The target, a lipoate–protein ligase from Thermoprotei, or possibly one domain of it: MNNSIKKSITHRVPGGKTLKIDAEFKDDVIVDIVISGDFFAYPEEGIEMLENDLKGKTINEAIRIIDDYRDKIELLGISLDNIKNLLIEIFRGES

The starting antibody Fv: VH: EVQLQQSGAELVRPGASVKLSCTASGFSITDRAIHWVKQRPEQGLEWIGRILASLGVARYAPKFQDKATITADTSSNTAYLQLSSLTSEDTAVYYCTRPLRVLSTGFDYWGQGTTLTVSS VL: DIQMTQTTSSLSASLGDRVTISCRASQDLYDMLNWYQQKPDGTVKLLIYYADDLQSGVPSRFSGSGSGTDYSLTISNLEQEDIATYFCQQSFQEVRTFGGGTKVEIK

Co-folded model of the target and the binder:
């Protein structure tokens, strides 16, 4: 029996920017994740790189990886803290 | 050996601007962010912001958004902190620092600090 | 902002003592907590990162512990050179915040 759980959360930042996270979990491990919205990233591939790095990681490992991206990418309209907080919220099921 | 060498002490009048420098050796500022921290005896240490020199992009703590401008010159391997509209509240020691490469969490090297005195 | 509290601003200890400095956060830091030493001349060094990882070149008498909102720095055998002010700092949020510091003095 495969006990993976798919969850989704959408957050609208005041001023109109939207951040959506779609994630599949097996226990505390991220099996798959999509981070999307109407924000902008520098470099353009930055969010895809982050998504790939998060796959196969526990929630605690994911938190550390997101922090490492503070020196790798820049986001306009949202922050890496927004992504981190929503990922924690979606994992806990507190949406 | 990694070093962050900061410019010398400054004595300035209220209302002026000042530009402090931080020159890195032993690493390129395009490989690590440069962060700035303010220290006052009664208010402790405050994070001002940082620059990603490779992208030319800075971020600031909200209370410094209208006070500080952080820039970099990659050809001289130097980051700068400019402070505008100086008041006595800007009298402090200012440090530049860099984060750990792998974890990006702790600040592993600090400059010697630059003392700014704003005479009011 | 995440508030960082070091309730002890100053403590006195004898050489050879075990010294423990406490730090409390206003929310869970997920171990994103660092410790710094500031010597009287203003020199700042990283001691501990990620709550309990010892920075290269730091003596093993320094150790970090804690999780969640409560963290500690321990000096197992106080030496003269350890007379300094110690700061905790959270890096869970991009806007870093520091504790108010704990000054360690000779009794």
């Amino acid at each position: 029996m495969n006990n993976s759980i798919k969850k989704s959360i959408t957050h609208r930042v005041p001023g109109g920017k939207t951040l959506k996270i779609d994630a599949e979990f097996k226990d505390d491990v991220i099996v798959d994740i999509v981070i999307s919205g109407d924000f902008f990233a520098y470099p353009e591939e930055g969010i895809e790189m982050l998504e790939n790095d998060l796959k196969g990681k526990t929630i605690n490992e994911a938190i550390r990886i997101i922090d490492d991206y503070r020196d790798k990418i820049e986001l306009l309209g949202i922050s890496l803290d927004n992504i981190k907080n929503l990922l924690i919220e979606i994992f806990r099921g507190e949406s | 050996e990694v070093q962050l060498q900061q410019s010398g002490a400054e004595l300035v009048r209220p209302g002026a601007s000042v530009k402090l420098s931080c020159t890195a050796s032993g690493f390129s500022i395009t490989d690590r962010a440069i962060h700035w921290v303010k220290q006052r005896p009664e208010q402790g240490l405050e994070w001002i912001g940082r620059i990603l020199a490779s992208l030319g992009v800075a971020r600031y703590a909200p209370k410094f958004q209208d006070k500080a401008t952080i820039t970099a010159d990659t050809s001289s391997n130097t980051a700068y902190l400019q402070l505008s509209s100086l008041t006595s509240e800007d009298t402090a020691v200012y440090y530049c620092t860099r984060p750990l490469r792998v974890l990006s969490t702790g600040f592993d090297y600090w400059g010697q600090g630059t003392t700014l005195t704003v005479s009011s | 902002d995440i508030q960082m509290t070091q309730t002890t601003s100053s403590l006195s200890a004898s050489l050879g003592d075990r010294v423990t400095i406490s730090c409390r956060a206003s929310q869970d830091l997920y171990d994103m907590l660092n410790w710094y030493q500031q010597k009287p001349d203003g020199t700042v060094k990283l001691l501990i990162y990620y709550a309990d990882d010892l920075q290269s070149g730091v003596p093993s008498r320094f150790s970090g512990s804690g999780s969640g909102t409560d963290y500690s720095l321990t000096i197992s055998n106080l030496e003269q050179e350890d007379i300094a002010t110690y700061f905790c700092q959270q890096s869970f949020q991009e806007v870093r915040t520091f504790g108010g510091g704990t000054k360690v003095e000779i009794k």

Let's begin with the site. It was largely helical, with acidic Asp67, Asp68, Asp71 and Asp81 among basic Arg64, Arg70, Lys84 and Arg92. Ile63 and Ile88 offered hydrophobic surface, and a strand supplied Glu74 and Leu75.

Antibody residues carry H: or L: for the heavy or light chain and are numbered sequentially along each; target residues have no prefix. Every structure and binding effect here was computed, and none was measured. Each variant was compared with its parent, the best design up to that point.

## Variant 1: CDR-H3

With H:Leu103→Val, the predicted interface was likely better than the parent's. Leucine had only grazed Asp68, and the shorter valine did the same, so the contacts don't explain the gain. The edit was carried forward.

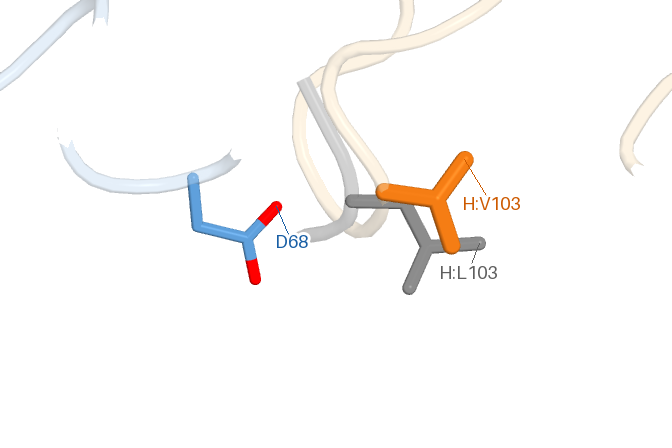
H:Leu103→Val beside Asp68, with the old side chain in gray, the new one in orange and the target in blue. Each close-up shows one of several predicted models, with close polar atoms joined by dashes; the discussion ignores those that don't recur across predictions.

## Variant 2: CDR-L3

The predicted effect of L:Glu94→Arg on affinity was severely detrimental. The glutamate had hydrogen-bonded to Asp81 through its backbone, but the variant could not be placed reliably on the target. Arginine has the same backbone groups, so I suspect the side chain, perhaps its positive charge near Arg70.

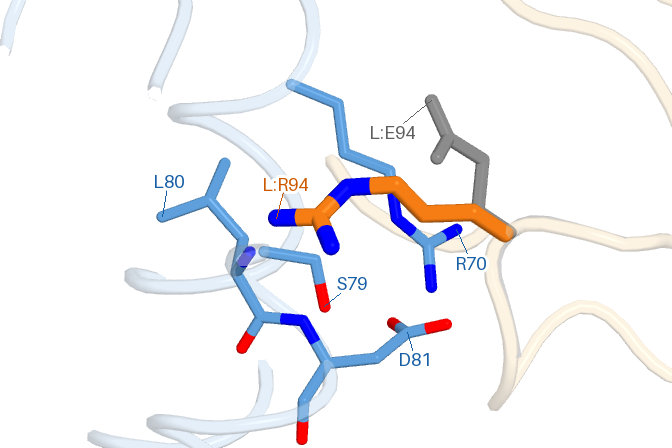
L:Glu94→Arg laid onto the parent's pose, with Arg70, Ser79, Leu80 and Asp81.

## Variant 3: CDR-H2 and CDR-H3

With H:Arg50→Gln, H:Val57→Arg and H:Val102→Tyr, predicted binding came out far weaker than the parent's, with no dependable binding mode. H:Arg50 had formed a salt bridge with Glu74, H:Val57 had packed against that same residue, and H:Val102 had brushed Asp68. Neutral glutamine cannot keep a salt bridge, which is a plausible cause, although the edits weren't separated.

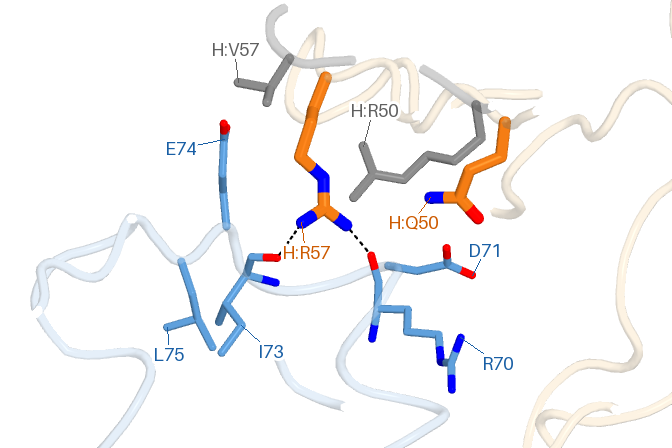
H:Val57→Arg and H:Arg50→Gln, with the target stretch from Arg70 to Leu75.

## Variant 4: Both CDR3 loops

For the variant carrying H:Val103→Leu, H:Thr105→Pro and L:Gln93→Arg, predicted affinity decreased sharply, and its pose was uncertain. In the parent, H:Val103 had skimmed Asp68, H:Thr105 had no lasting contact, and L:Gln93 had lightly touched Arg70, Asp81 and Lys84. Undoing the earlier gain, constraining CDR-H3 and adding positive charge near two basic residues could each have contributed.

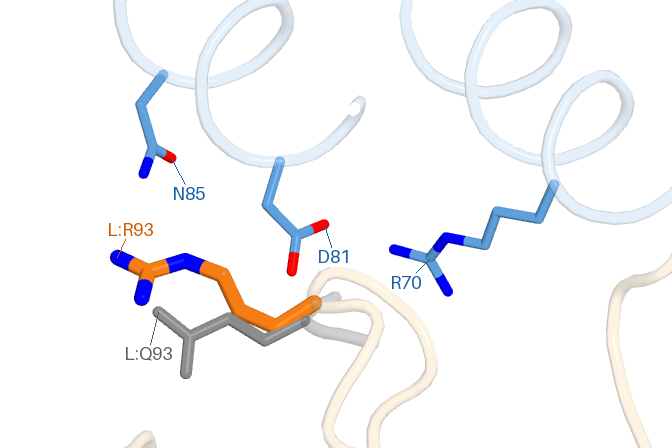
L:Gln93→Arg, with Arg70, Asp81 and Asn85.

## Variant 5: CDR-H2 and CDR-L3

With H:Arg59→Asn, L:Phe92→Tyr and L:Gln93→His, the predicted interface was likely much worse than the parent's, and no convincing pose emerged. H:Arg59 had paired with Glu74 and hydrogen-bonded to the Leu75 backbone. L:Phe92 had rested against Lys84 and Ile88, its backbone bonding to Arg70 and Lys84, while L:Gln93 was peripheral. Two well-connected residues changed at once, so we can't single out either.

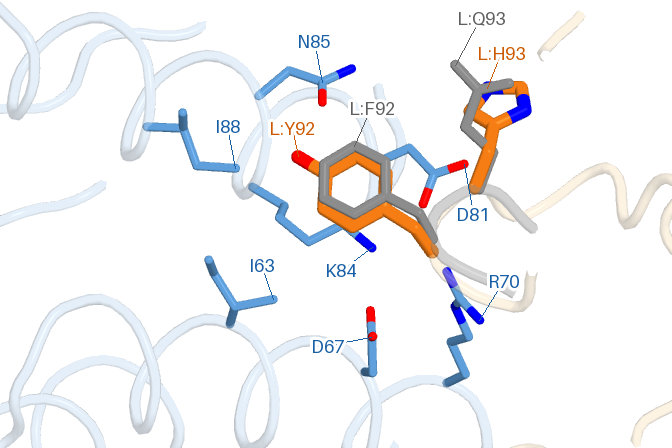
L:Phe92→Tyr and L:Gln93→His laid onto the parent's pose, with target residues including Arg70, Lys84 and Ile88.

## Variant 6: CDR-H2

For H:Arg59→Trp, the expected effect on affinity was strongly detrimental. Again there was no trustworthy pose, this time after a single edit. Tryptophan is bulky and uncharged, a poor substitute for an arginine that reached both the Glu74 carboxylate and the Leu75 backbone. Losing those interactions could also account for the preceding asparagine variant.

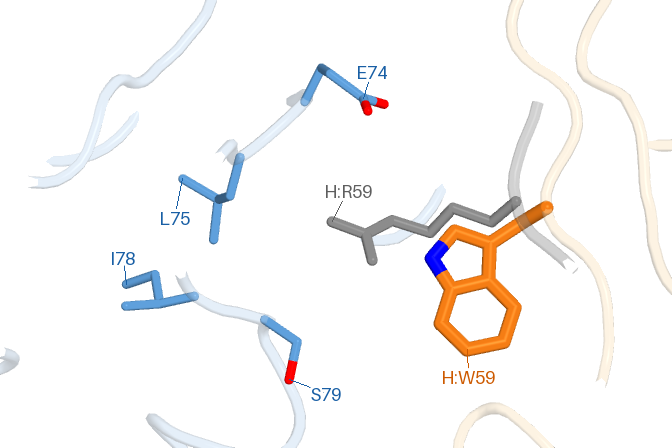
H:Arg59→Trp, with Glu74, Leu75, Ile78 and Ser79.

## Variant 7: CDR-H2 and CDR-H3

With H:Leu52→Phe and H:Val102→Ile, modelled binding came out weaker than the parent's. Phenylalanine packed against Asp71, where leucine had only skirted the surface, and isoleucine lost valine's faint touch on Asp68. Elsewhere, L:Met32 gained packing with Asp67, but the L:Ser91 backbone lost its hydrogen bond to Arg70. The extra packing apparently didn't make up for what was disturbed.

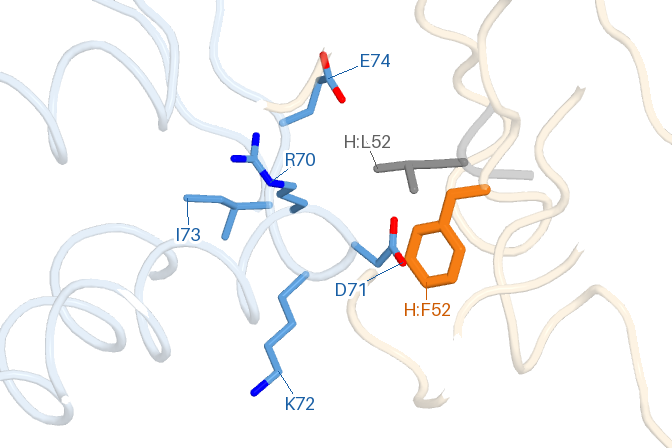
H:Leu52→Phe, with the target stretch from Arg70 to Glu74.

## Variant 8: CDR-H1 and CDR-H3

The predicted affinity of the variant with H:Ser28→Thr and H:Leu100→Pro increased greatly. Notice that neither position held a steady target contact, before or after. The gains lay elsewhere: H:Arg50 hydrogen-bonded to the backbone of Arg70, and the L:Gln93 backbone also bonded to that residue. Proline may have stabilized a useful CDR-H3 shape, but neither edit was tested alone. Both were carried forward.

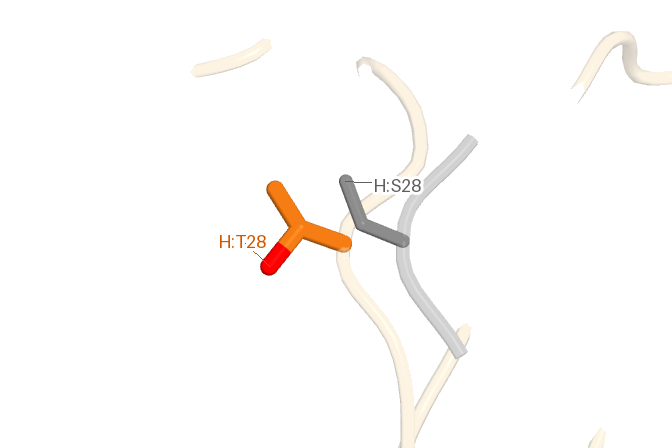
H:Ser28→Thr, with no target residue close enough to be drawn.

## Variant 9: CDR-H3 and CDR-L1

With H:Ser104→Asn, L:Tyr30→Arg and L:Met32→Leu, the computed interface was likely worse than the parent's. Asparagine gave up serine's hydrogen bonds and packing with Asp68. Arginine still lay against Ile63 and Ile88 and bonded to Asn60, but traded tyrosine's hydrogen bond to Arg92 for a close like charge. Leucine made only glancing contacts where methionine had packed against Asp67. Together these losses seem to have outweighed new heavy-chain contacts with Arg64, Asp71 and Ile73.

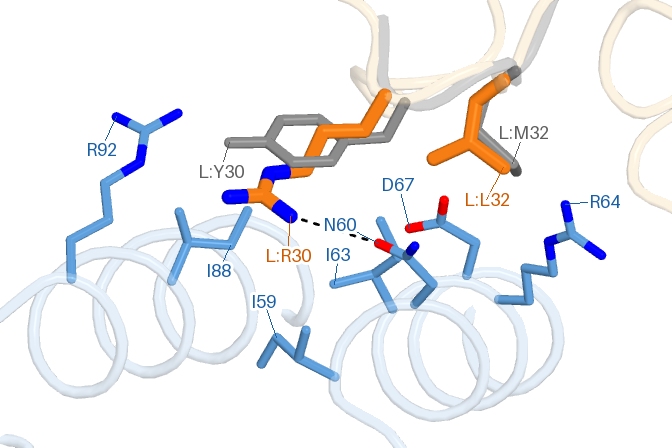
L:Tyr30→Arg and L:Met32→Leu, with target residues including Asn60, Ile63, Asp67, Ile88 and Arg92.

## Variant 10: CDR-H3

The modelled effect of H:Pro99→Lys on affinity was detrimental. Proline had hardly touched Asp71, whereas lysine formed salt bridges with Asp67 and Asp71. However, backbone hydrogen bonds disappeared from H:Ser104 to Asp68, and from L:Ser91 and L:Gln93 to Arg70. The charge suited this acidic patch, but in this setting it may have come at the cost of the surrounding fit.

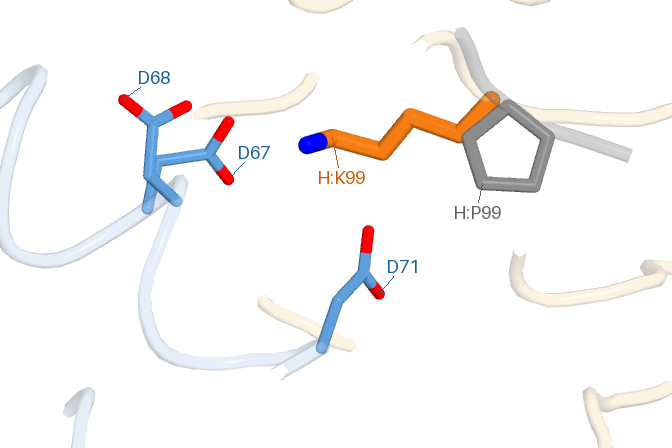
H:Pro99→Lys, with Asp67, Asp68 and Asp71.

## Variant 11: Both CDR3 loops

With H:Pro99→Lys, H:Asp108→Ala and L:Gln93→Glu, predicted binding came out stronger than the parent's. Lysine now bridged to Asp67, as did L:Arg96, and H:His35 gained a hydrogen bond to Asp71. Position H:108 had no steady target contact either way. Glutamate only brushed Arg70, Asp81 and Lys84, lacking glutamine's backbone bond to Arg70, and H:Ser104 lost its backbone bond to Asp68.

So the same lysine fared differently in company. Perhaps removing H:Asp108 eliminated a competing charge, or glutamate suited its basic neighbours; we can't tell which mattered. All three edits were carried forward.

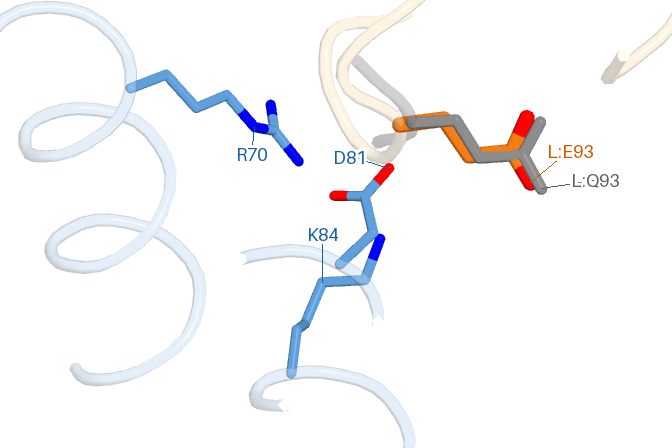
L:Gln93→Glu, with Arg70, Asp81 and Lys84.

## Variant 12: CDR-L1

The L:Tyr30→Gln variant's computed affinity decreased steeply. Tyrosine had covered both Ile63 and Ile88, while glutamine kept only Ile88. L:Phe92 also left Ile63, L:Met32 lost its packing with Arg64, and H:Arg50 lost its bond to the Arg70 backbone. New salt bridges to Arg64 and Asp71 didn't rescue it. I take this to mean that the broad ring helped seat the light chain on the hydrophobic patch.

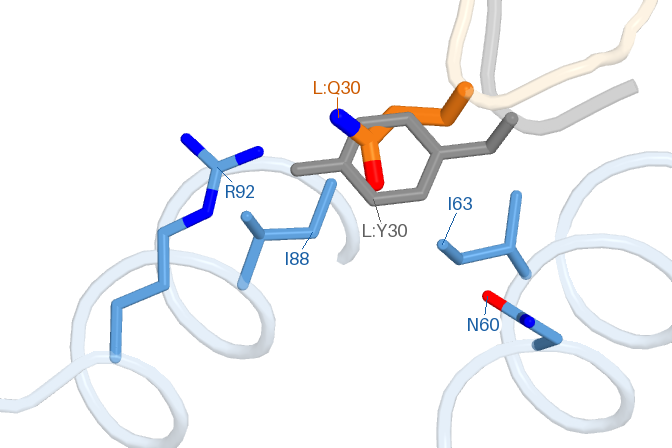
L:Tyr30→Gln, with Asn60, Ile63, Ile88 and Arg92.

## Variant 13: Both CDR3 loops

With H:Thr105→Arg and L:Phe92→Val, the modelled interface was likely worse than the parent's. Arginine found no steady partner where threonine had grazed Asp67. Valine preserved the backbone bonds to Arg70 and Lys84 and the packing with Lys84, but no longer reached Ile63 or Ile88. That loss is the likelier explanation, though it wasn't isolated, and added CDR-H3 contacts with Asp67 and Asp71 didn't compensate.

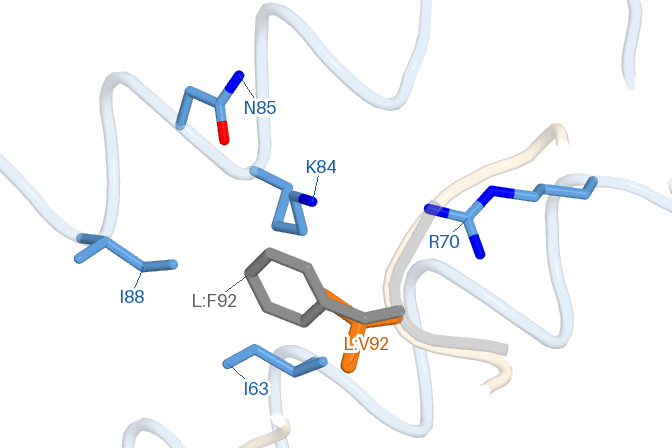
L:Phe92→Val, with Ile63, Arg70, Lys84, Asn85 and Ile88.

## Variant 14: CDR-L2

For L:Tyr50→Arg, the predicted effect on affinity was detrimental. Both side chains packed against Arg64, but arginine brought a positive charge up to one already there. That repulsion probably outweighed a new hydrogen bond from H:Lys99 to the Asp67 backbone.

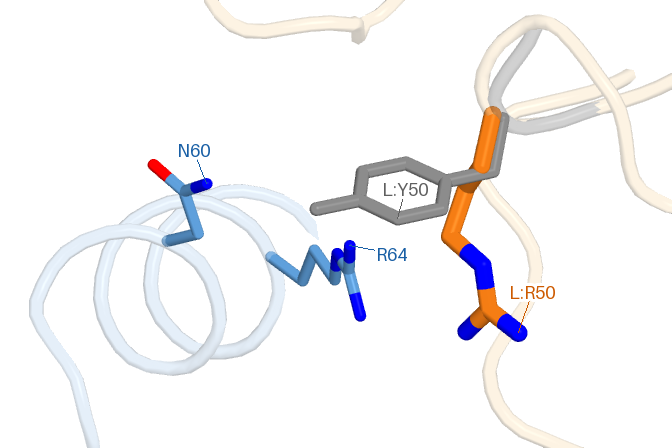
L:Tyr50→Arg, with Asn60 and Arg64.

## Variant 15: CDR-L2 and CDR-L3

With L:Tyr50→Arg, L:Ser91→Arg and L:Arg96→Met, binding was predicted to be far weaker than the parent's. The like charge beside Arg64 returned. L:Arg91 packed and paired with Asp67, in place of serine's backbone bond to Arg70. Methionine removed L:Arg96's like charge near Arg70, but also its salt bridge with Asp67. Since L:Tyr50→Arg alone had cost less, the CDR-L3 pair apparently deepened the loss, despite a new bridge from H:Lys99 to Asp68.

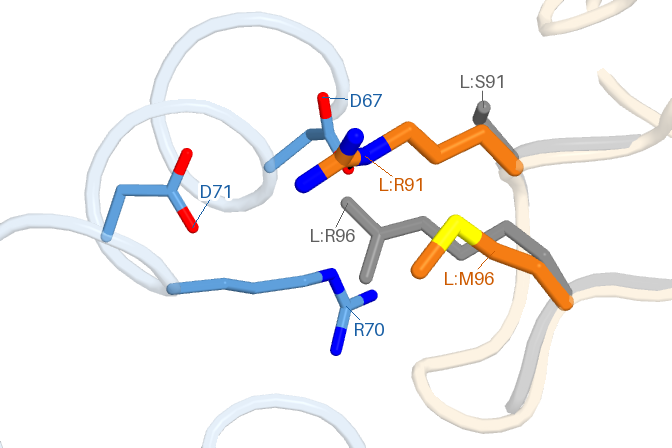
L:Ser91→Arg and L:Arg96→Met, with Asp67, Arg70 and Asp71.

## Variant 16: CDR-L1

The L:Met32→Tyr variant's expected affinity decreased substantially. Tyrosine kept methionine's packing with Ile63, Arg64 and Asp67, and even added hydrogen bonds to the Ile63 and Arg64 backbones. But look at the heavy chain: H:Ala33 and H:His35 lost their contacts with Asp71, and H:Arg50 its bond to the Arg70 backbone. The rigid ring may have shifted how the whole Fv sat.

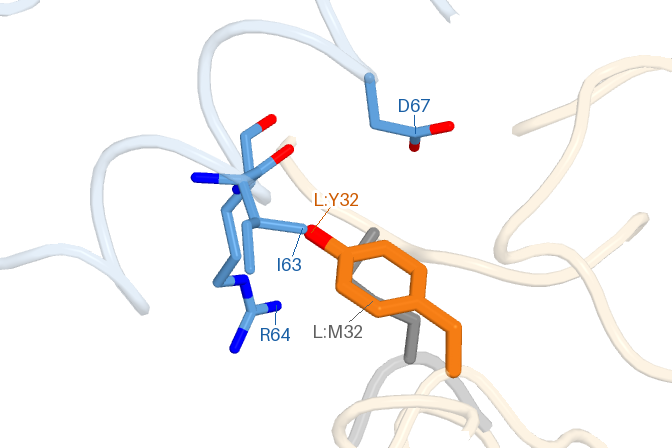
L:Met32→Tyr, with Ile63, Arg64 and Asp67.

## Variant 17: CDR-H2, CDR-L1 and CDR-L3

With H:Arg59→Lys, L:Met32→Lys and L:Ser91→Gly, the predicted interface was likely far worse than the parent's. H:Lys59 retained the Glu74 salt bridge, but lost the packing there and the bond to Leu75. L:Lys32 paired with Asp67 while giving up Ile63 and Arg64, and glycine kept serine's backbone bond to Arg70. H:Ala33, H:His35 and H:Arg50 lost the same contacts as in the preceding variant. Matching charges, it seems, wasn't enough, though the blame can't be divided among the edits.

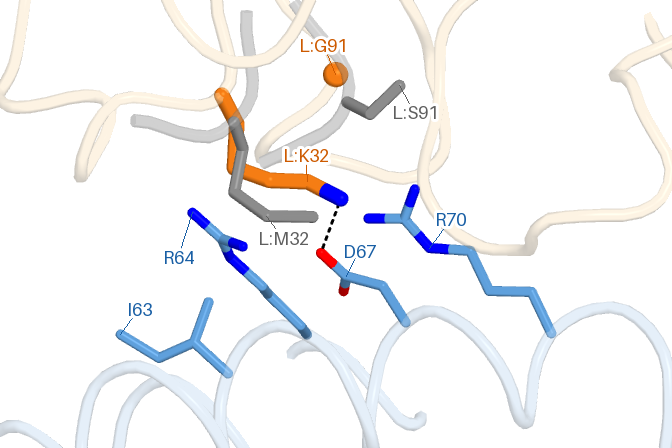
L:Met32→Lys and L:Ser91→Gly, with Ile63, Arg64, Asp67 and Arg70.

## The resulting design

The best design overall was variant 11: VH: EVQLQQSGAELVRPGASVKLSCTASGFTITDRAIHWVKQRPEQGLEWIGRILASLGVARYAPKFQDKATITADTSSNTAYLQLSSLTSEDTAVYYCTRKPRVVSTGFAYWGQGTTLTVSS VL: DIQMTQTTSSLSASLGDRVTISCRASQDLYDMLNWYQQKPDGTVKLLIYYADDLQSGVPSRFSGSGSGTDYSLTISNLEQEDIATYFCQQSFEEVRTFGGGTKVEIK

It carried H:Ser28→Thr, H:Pro99→Lys, H:Leu100→Pro, H:Leu103→Val, H:Asp108→Ala and L:Gln93→Glu. Its interface was modelled with confidence, and its predicted binding was far better than that of the starting Fv.

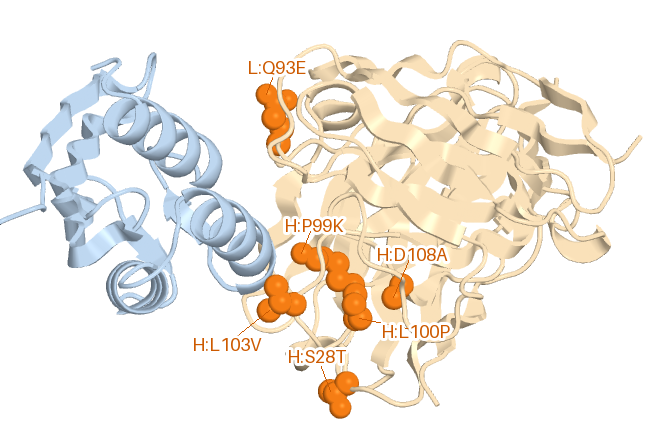
The whole final complex, with the target in pale blue, the binder in pale orange and side chains that differ from the start as orange spheres.

So what does this target want? At Glu74, the predictions favored arginines at H:50 and H:59, able to pair with the carboxylate while reaching the target backbone. Over Ile63 and Ile88, they favored aromatic rings at L:30 and L:92. Around Arg64, they favored flexible, uncharged methionine at L:32 and tyrosine at L:50.

In the middle, the best model met Asp67 with H:Lys99 and L:Arg96, though the lysine helped only in the variant that also had H:Ala108 and L:Glu93. It met Asp71 with H:Ala33, H:His35 and H:Leu52. The CDR-L3 backbone bonded to Arg70, Lys84 and Asp81, with glutamate preferred to arginine at L:94. Residues with little or no target contact mattered too, including H:Val103 and the pair H:Thr28 and H:Pro100.

The predictions argued against adding positive charge beside the target's arginines, shrinking the aromatic side chains on the hydrophobic patch, and replacing H:Arg59. Above all, they disfavored winning a local hydrogen bond or salt bridge at the expense of the fit across both chains.